# Nanobody edits at the surface of GpJ

The target is baseplate assembly protein GpJ from Pseudomonadota.

Target sequence: MVENALNSENVRPVADRLTVRSAEIIPYRVEATIFLYPGPEAEPVMAAAKASLQKYIASQTRLGRDIRRSAIFAALHVEGVQRVELASPLADVVLNKTQAASCTQWSVTNGGTDE

Starting nanobody, numbered sequentially along the chain: EVQLVESGGGVVQPGGSLRLSCAASGFIIRLYNMYWYRQAAGIERELIASIFNDDYTEYVKSVKGRFTISRDNSENTMYLQMNSLRAEDTGLYYCAKKKKNGGFVRSGSRRALYYWGQGTLVTVSS

Folding the sequences together gives this model.
């Protein structure tokens, strides 16, 4: 039903109309450093943080779904993480109902341990 | 050995402009993400602008539209053009490059994760 949607020129209840609009894709990136509590192997914690971030990114690919720095912090703060520093995005990506965000690249690096 | 040398700071009136330089040696600036941080007295350094290795740029809200990060690959130098300066822009400005990831990282300090220059002071006052 894309691009061929029918429009009525008359005033009608919204529920009786089909309107199709192209979505605007707004790119963003994630660059983060996570700091770990002292403990055994860092690799499982890093893998869990990355998987959680990827899940958040996938969940936010719908129209009008903002990208919030606070949500990225929360996604990366899995068990074993002491803190997160986020170098990108530097501002929230706030979308209207006709826009969708697309993460064009992401990286999560190990910043070392911190008490 | 990686070195970063900032320059171009000075005293300027509100509304004025300055251009900061970050001369890099020991690596090819074109290949890496680079950053500008600033530090006001009594406050931790804050990231204010980034330029990615593909020239994608980002700015915090407080400087967006007033500051422009760029680089000249032939001079191996990064710049920060600062326009419409305000008193709250006063501080010590640092360029930074992340250290290599992937091995043992023993420090959880932001300072230990980056190469820094010595900083260049910007004072905005009438």
């Amino acid at each position: 039903m894309v691009e061929n949607a029918l429009n009525s020129e008359n005033v009608r209840p919204v529920a009786d109309r089909l309107t199709v609009r192209s979505a605007e894709i707004i790119p963003y990136r994630v660059e983060a450093t996570i700091f770990l509590y002292p403990g055994p192997e860092a690799e499982p914690v890093m893998a869990a943080a990355k998987a959680s971030l990827q899940k958040y990114i996938a969940s936010q690919t719908r129209l009008g779904r903002d990208i919030r720095r606070s949500a990225i912090f929360a996604a990366l703060h899995v068990e074993g993480v002491q803190r997160v520093e986020l170098a990108s995005p530097l501002a929230d990506v706030v979308l209207n109902k006709t826009q969708a965000a697309s993460c064009t690249q992401w990286s999560v690096t190990n910043g070392g341990t911190d008490e | 050995e990686v070195q970063l040398v900032e320059s171009g700071g000075g005293v300027v009136q509100p509304g004025g402009s300055l251009r900061l330089s970050c001369a890099a040696s020991g690596f090819i600036i074109r290949l890496y993400n680079m950053y500008w941080y600033r530090q006001a007295a009594g406050i931790e350094r804050e990231l204010i602008a980034s330029i990615f290795n593909d020239d994608y740029t980002e700015y915090v809200k407080s400087v967006k539209g007033r500051f422009t990060i760029s680089r000249d690959n032939s001079e191996n130098t990064m710049y920060l053009q600062m326009n419409s300066l305000r008193a709250e822009d006063t501080g010590l400005y640092y360029c930074a490059k992340k250290k290599k990831n992937g091995g043992f990282v023993r420090s959880g300090s932001r300072r230990a994760l980056y190469y820094w220059g010595q900083g260049t002071l910007v004072t905005v006052s009438s």

Every structure and binding effect we look at here is a computed prediction, and none is a measurement.

## Around target R29 and the A87–L90 stretch

We begin with D54N+Y56T+V105F. In the binder's CDR2, D54 forms a salt bridge with target R29, and Y56 lies against that same arginine. Over in CDR3, V105 rests on target G111 and G112. Computed binding goes down sharply, so we keep the starting design. The variant has no reliable placement on the target, which leaves us no new contacts to read. Weakening both the charge pairing and the packing around R29 is a plausible cause, though the bulkier F105 may share the blame.

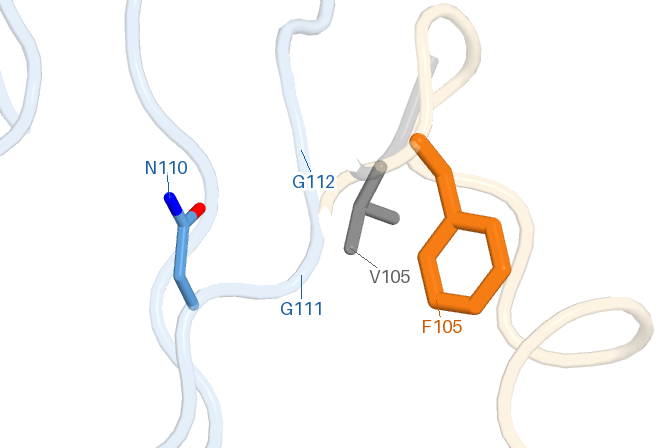
V105F beside target N110, G111 and G112, with the old side chain in gray, the new one in orange and the target's residues in blue. Throughout, dashed lines are the polar contacts of just the one model drawn; the text goes by what most predictions agree on, which may be fewer bonds.

The next step is S50D, in CDR2, where the serine only grazes target A87 and L90. This edit is expected to help, and we carry it forward. The aspartate grazes the same residues along with target S88, while binder G108 loses a backbone hydrogen bond to target T113. These contacts don't explain the gain.

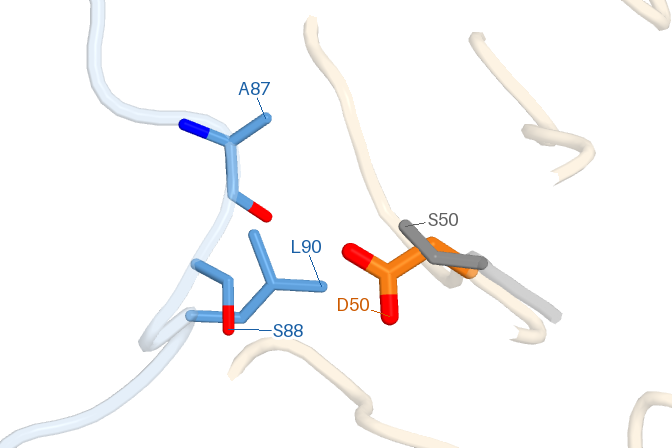
S50D with target A87, S88 and L90.

Now take N33D+E58D. N33, in CDR1, is just within reach of target E31. E58, in CDR2, lies along target S88, P89 and L90, hydrogen-bonding to S88 and the L90 backbone. The pair gives a predicted gain, and both edits join the best design so far.

The shorter D58 keeps those hydrogen bonds, and D33 has no lasting contact. The binder shifts: its F52 meets target E31 and A87, while its Y35 leaves E31 and its L47 leaves A87. A shorter acid at 58 may seat the binder better, but we can't separate the two edits.

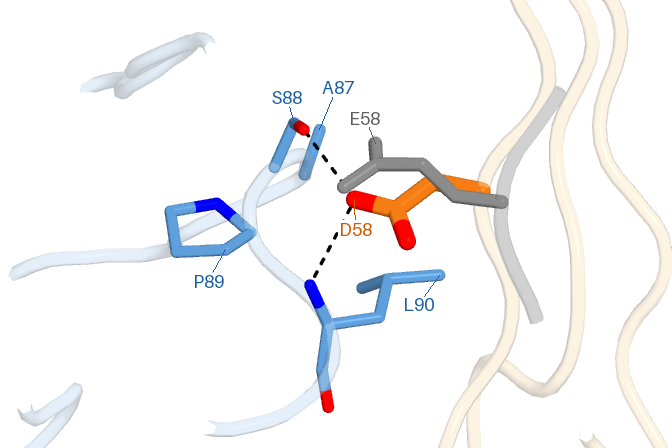
E58D alongside target A87, S88, P89 and L90.

## CDR1 and the neighboring CDR2 aromatics

Consider L31N, at a CDR1 leucine that makes no regular contact with the target. The edit is predicted to be harmless but brings no benefit, so we leave it behind. The asparagine doesn't engage the target either, which is probably why trading a hydrophobic side chain for a polar one matters so little.

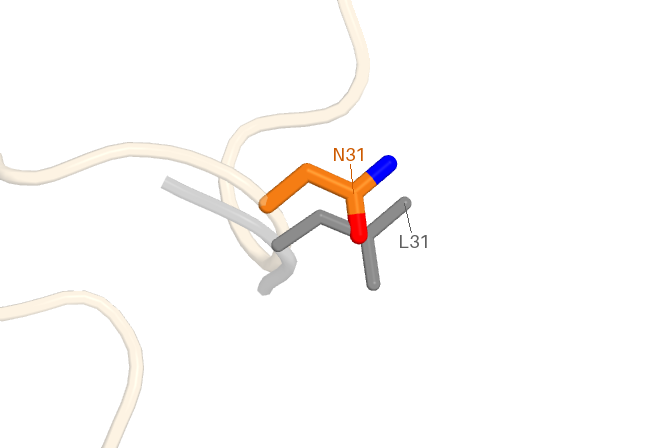
L31N, with no target residue near enough to draw.

What about F52K+Y56E+R106S? Binder F52 sits against target E31, A87 and S88, binder Y56 leans on target R29, and R106 in CDR3 brushes target T113. The predicted loss is large, and we keep none of these edits. On paper, lysine could pair with E31 and glutamate with R29, yet no dependable pose emerges. Charges may be poor substitutes for broad aromatic surfaces here, although R106S could contribute too.

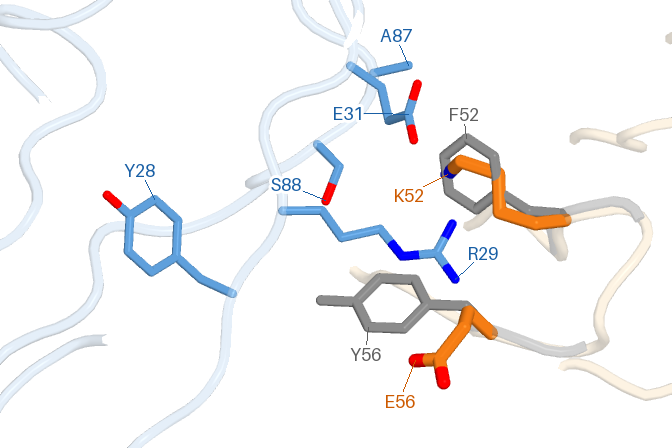
F52K+Y56E, overlaid on the earlier design's pose, with target Y28, R29, E31, A87 and S88.

Back in CDR1, I29F replaces an isoleucine that has no consistent partner on the target. Computed binding stays about level, and the best design so far stands. The phenylalanine finds no partner either, but other contacts rearrange. Binder Y35 regains target E31, binder F52 loses target E31 and A87, and binder D33 now sits near E31, acid beside acid. These changes may roughly cancel.

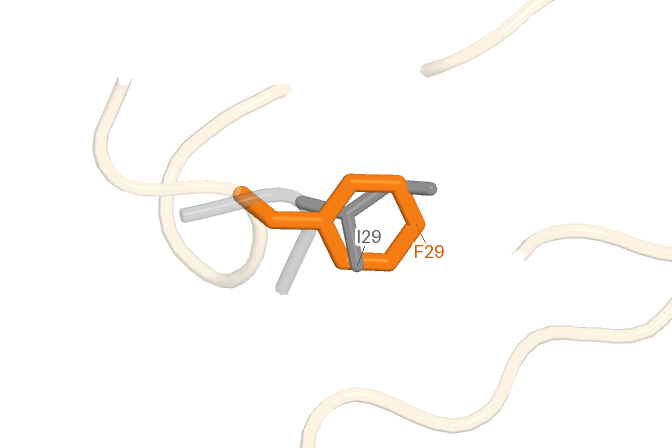
I29F, with the old binder overlaid on the new pose and no target residue close enough to show.

## The target's charged residues: R29, E31 and E85

Next comes Y56D+R110H. Binder Y56 rests on target R29, while R110, in CDR3, lies against target E85 and forms a salt bridge with it. The combination is computed to be strongly unfavorable, and we set it aside. D56 does make a salt bridge with R29, but H110 gives up E85 and contacts target F35 instead. Histidine is shorter than arginine and mostly uncharged, so that fits its chemistry. The new bridge apparently can't make up for the lost ring, the lost E85 pairing, or both.

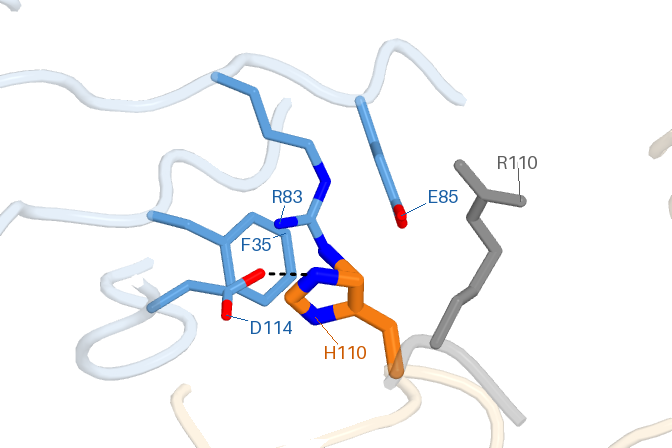
R110H among target F35, R83, E85 and D114.

With Y56V, the tyrosine against target R29 changes on its own. This is expected to hurt badly, so the tyrosine stays. The pose shifts, placing V56 against target P27, Y28 and T104. Binder D33 and N53 pick up polar contacts with R29, and binder D54 with T104. Meanwhile, binder F52, K98 and L113 lose target A87, T33 and F35, respectively. A small branched side chain probably can't cover the arginine as a ring does, and the new contacts don't seem to repay the disruption.

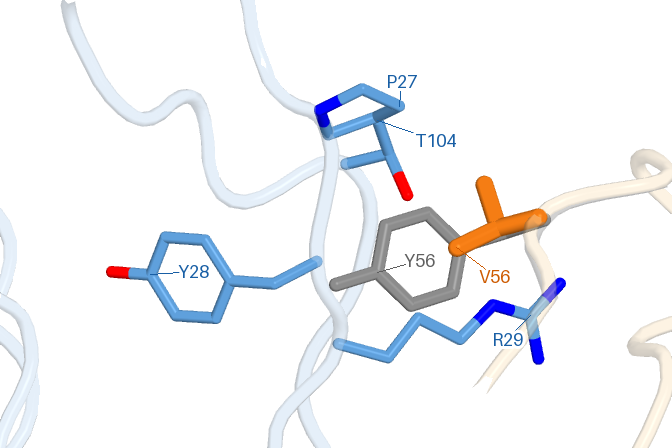
Y56V with target P27, Y28, R29 and T104, the old binder overlaid on the new pose.

F52R+G108R introduces two arginines. One replaces the ring against target E31, A87 and S88, and the other a CDR3 glycine that skims target D114. Computed binding goes down, and neither is kept. R52 forms a salt bridge with E31, while R108 finds no stable contact. The pose moves, and again binder K98 loses target T33 and binder L113 loses target F35. Those losses may outweigh the bridge, and either edit could be behind them.

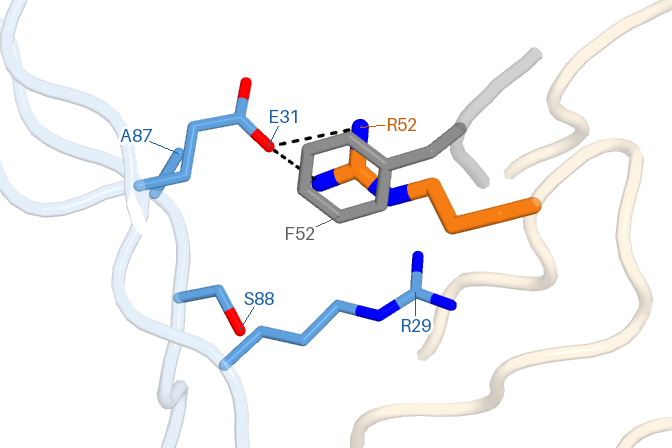
F52R with target R29, E31, A87 and S88.

Now look at I29F+D33N+G103A, which revisits the CDR1 phenylalanine, restores the starting asparagine at 33 and adds a methyl group in CDR3. None of the outgoing residues holds a steady contact with the target. This step is predicted to be helpful, and it becomes the best design so far.

N33 hydrogen-bonds to target E31, while F29 and A103 remain unengaged. Binder Y35 recovers its hold on E31 and framework L47 returns to target A87, as binder F52 leaves both. A neutral amide plausibly suits E31 better than another acid does. I29F alone made little difference, but we can't rule out a role for it here, or for G103A.

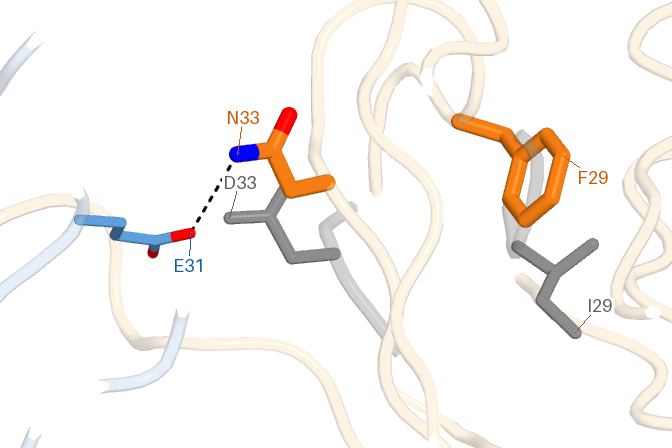
D33N and I29F, shown with target E31.

## From target L90 across to E31

Y59D changes a CDR2 tyrosine that makes only glancing contact with target L90 and A91. The result is a large predicted loss, and we discard it. The variant can't be placed with confidence, and such light contacts hardly explain the drop. The tyrosine may support the binder's own structure, or another acid beside binder D58 may be poorly tolerated.

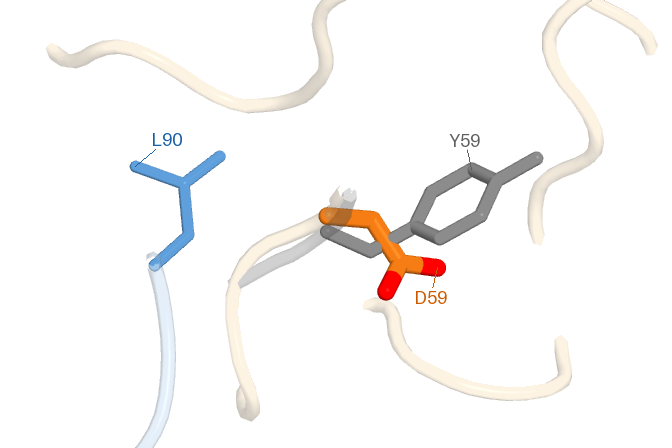
Y59D near target L90, with the variant overlaid on the earlier design's pose.

Then we have Y35W+G102D+S107M. Y35, in CDR1, touches target E31 and hydrogen-bonds to it. In CDR3, G102 skims target N110 and G111, and S107 skims target T113 and D114. Together they are predicted to be very harmful, so none goes forward. W35 lies against target E31 and A87, but without the hydrogen bond. D102 has no steady partner, and the M107 backbone hydrogen-bonds to target R83. Losing the tyrosine hydroxyl is a reasonable suspect, though so is losing a flexible glycine.

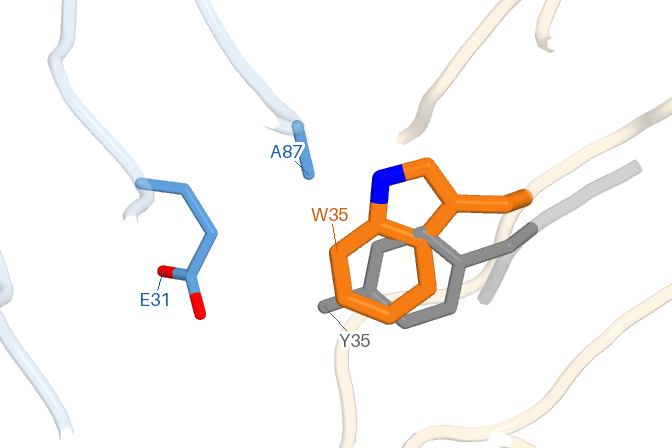
Y35W with target E31 and A87.

## The R29 patch and the edge of CDR3

Take F52Q+F104I+R106L. Binder F52 now rests on target R29, S88 and Q105. In CDR3, F104 lightly contacts target A42, N110 and G112, and R106 brushes target T113. The set is computed to be unfavorable and is dropped. Q52 stays against R29 and hydrogen-bonds to it and to Q105, but no longer covers S88. I104 and L106 make no lasting contact. Hydrogen bonds must compete with water, so they may be worth less than the ring's packing, but the CDR3 edits could also matter.

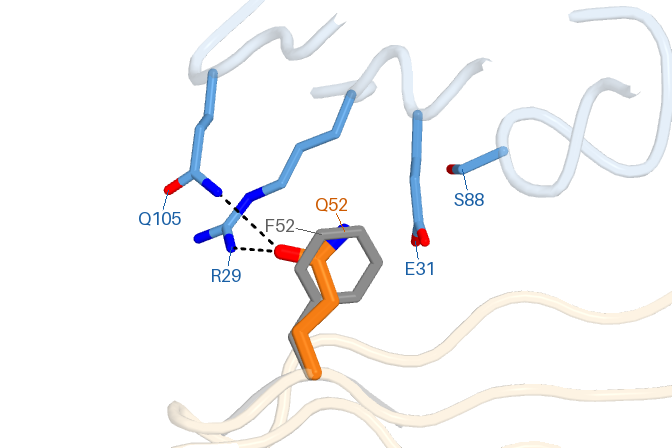
F52Q among target R29, E31, S88 and Q105.

Y56G removes the side chain of a residue that now lies against target Y28 and R29 and hydrogen-bonds to the R29 backbone. Computed binding falls steeply, and we keep the tyrosine. Glycine scarcely reaches R29, and binder F52 loses target Q105. Since this edit comes alone, the missing packing and hydrogen bond are the likely cause, perhaps along with a looser loop.

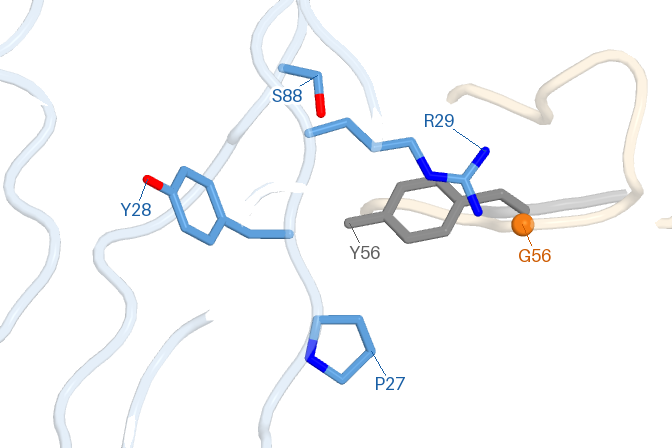
Y56G with target P27, Y28, R29 and S88.

Y56G+V105K removes that same tyrosine from target Y28 and R29, and also replaces a CDR3 valine that grazes target G111, G112 and T113. Against the best design so far, this is a predicted loss, though a smaller one than Y56G alone, and we don't adopt it. Again G56 hardly meets R29, and binder F52 loses target Q105. K105 only brushes T113. The lysine seems to soften the damage, but its contacts don't tell us why.

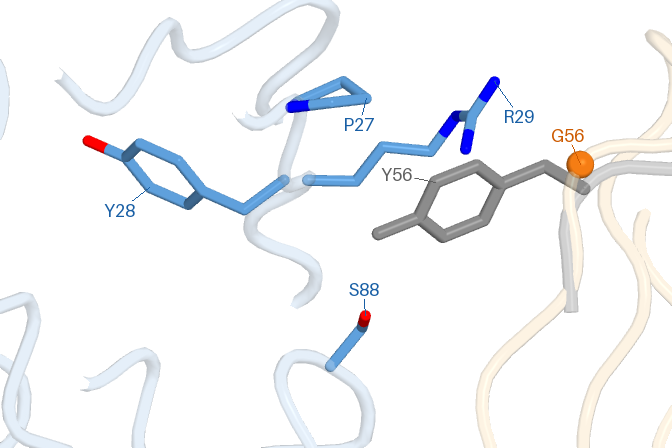
Y56G in the variant that also carries V105K, with target P27, Y28, R29 and S88.

## The whole interface

The best design overall carries I29F+S50D+E58D+G103A relative to the start, with position 33 back at asparagine. Its computed binding is far better than that of the starting design, and its interface is predicted with confidence.

Final sequence: EVQLVESGGGVVQPGGSLRLSCAASGFIFRLYNMYWYRQAAGIERELIADIFNDDYTDYVKSVKGRFTISRDNSENTMYLQMNSLRAEDTGLYYCAKKKKNGAFVRSGSRRALYYWGQGTLVTVSS

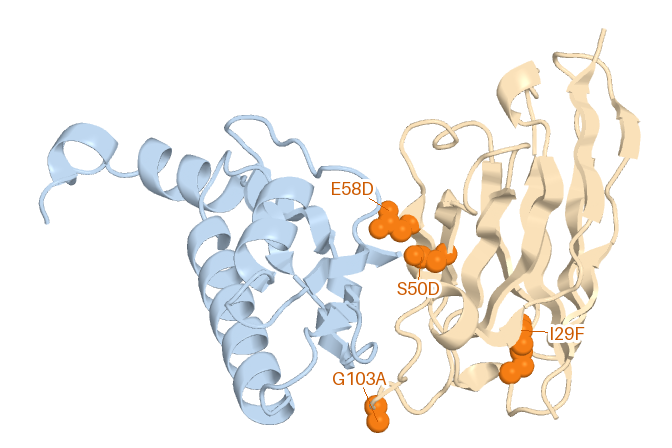
The whole final complex, with the target in pale blue, the binder in pale orange and the side chains that differ from the start as orange spheres.

So what does GpJ want from a binder? Around target R29, the predictions favor aromatic packing. The evidence is clearest for tyrosine at binder position 56, where every variant with a replacement fares worse. Phenylalanine at 52 also looks preferred, although it is only ever changed alongside other residues. Binder D54 supplies the accompanying salt bridge.

At target E31, the favored design offers neutral hydrogen-bond donors, N33 and Y35, and a positive charge, K98, which also reaches target T33. Along target A87–L90, the predictions favor aspartate over serine at binder position 50, even with target E31 nearby. The best design adds a short hydrogen-bonding acid at 58 and keeps the hydrophobic framework residues L47 and V60. In CDR3, it retains R110 for target E85, the G108 backbone for target R83, and L113 for target F35 and G111.

The predictions argue against shrinking binder Y56, putting an acid in place of binder Y59, or trading the interface's aromatic rings for charged or polar side chains simply because a partner lies within reach.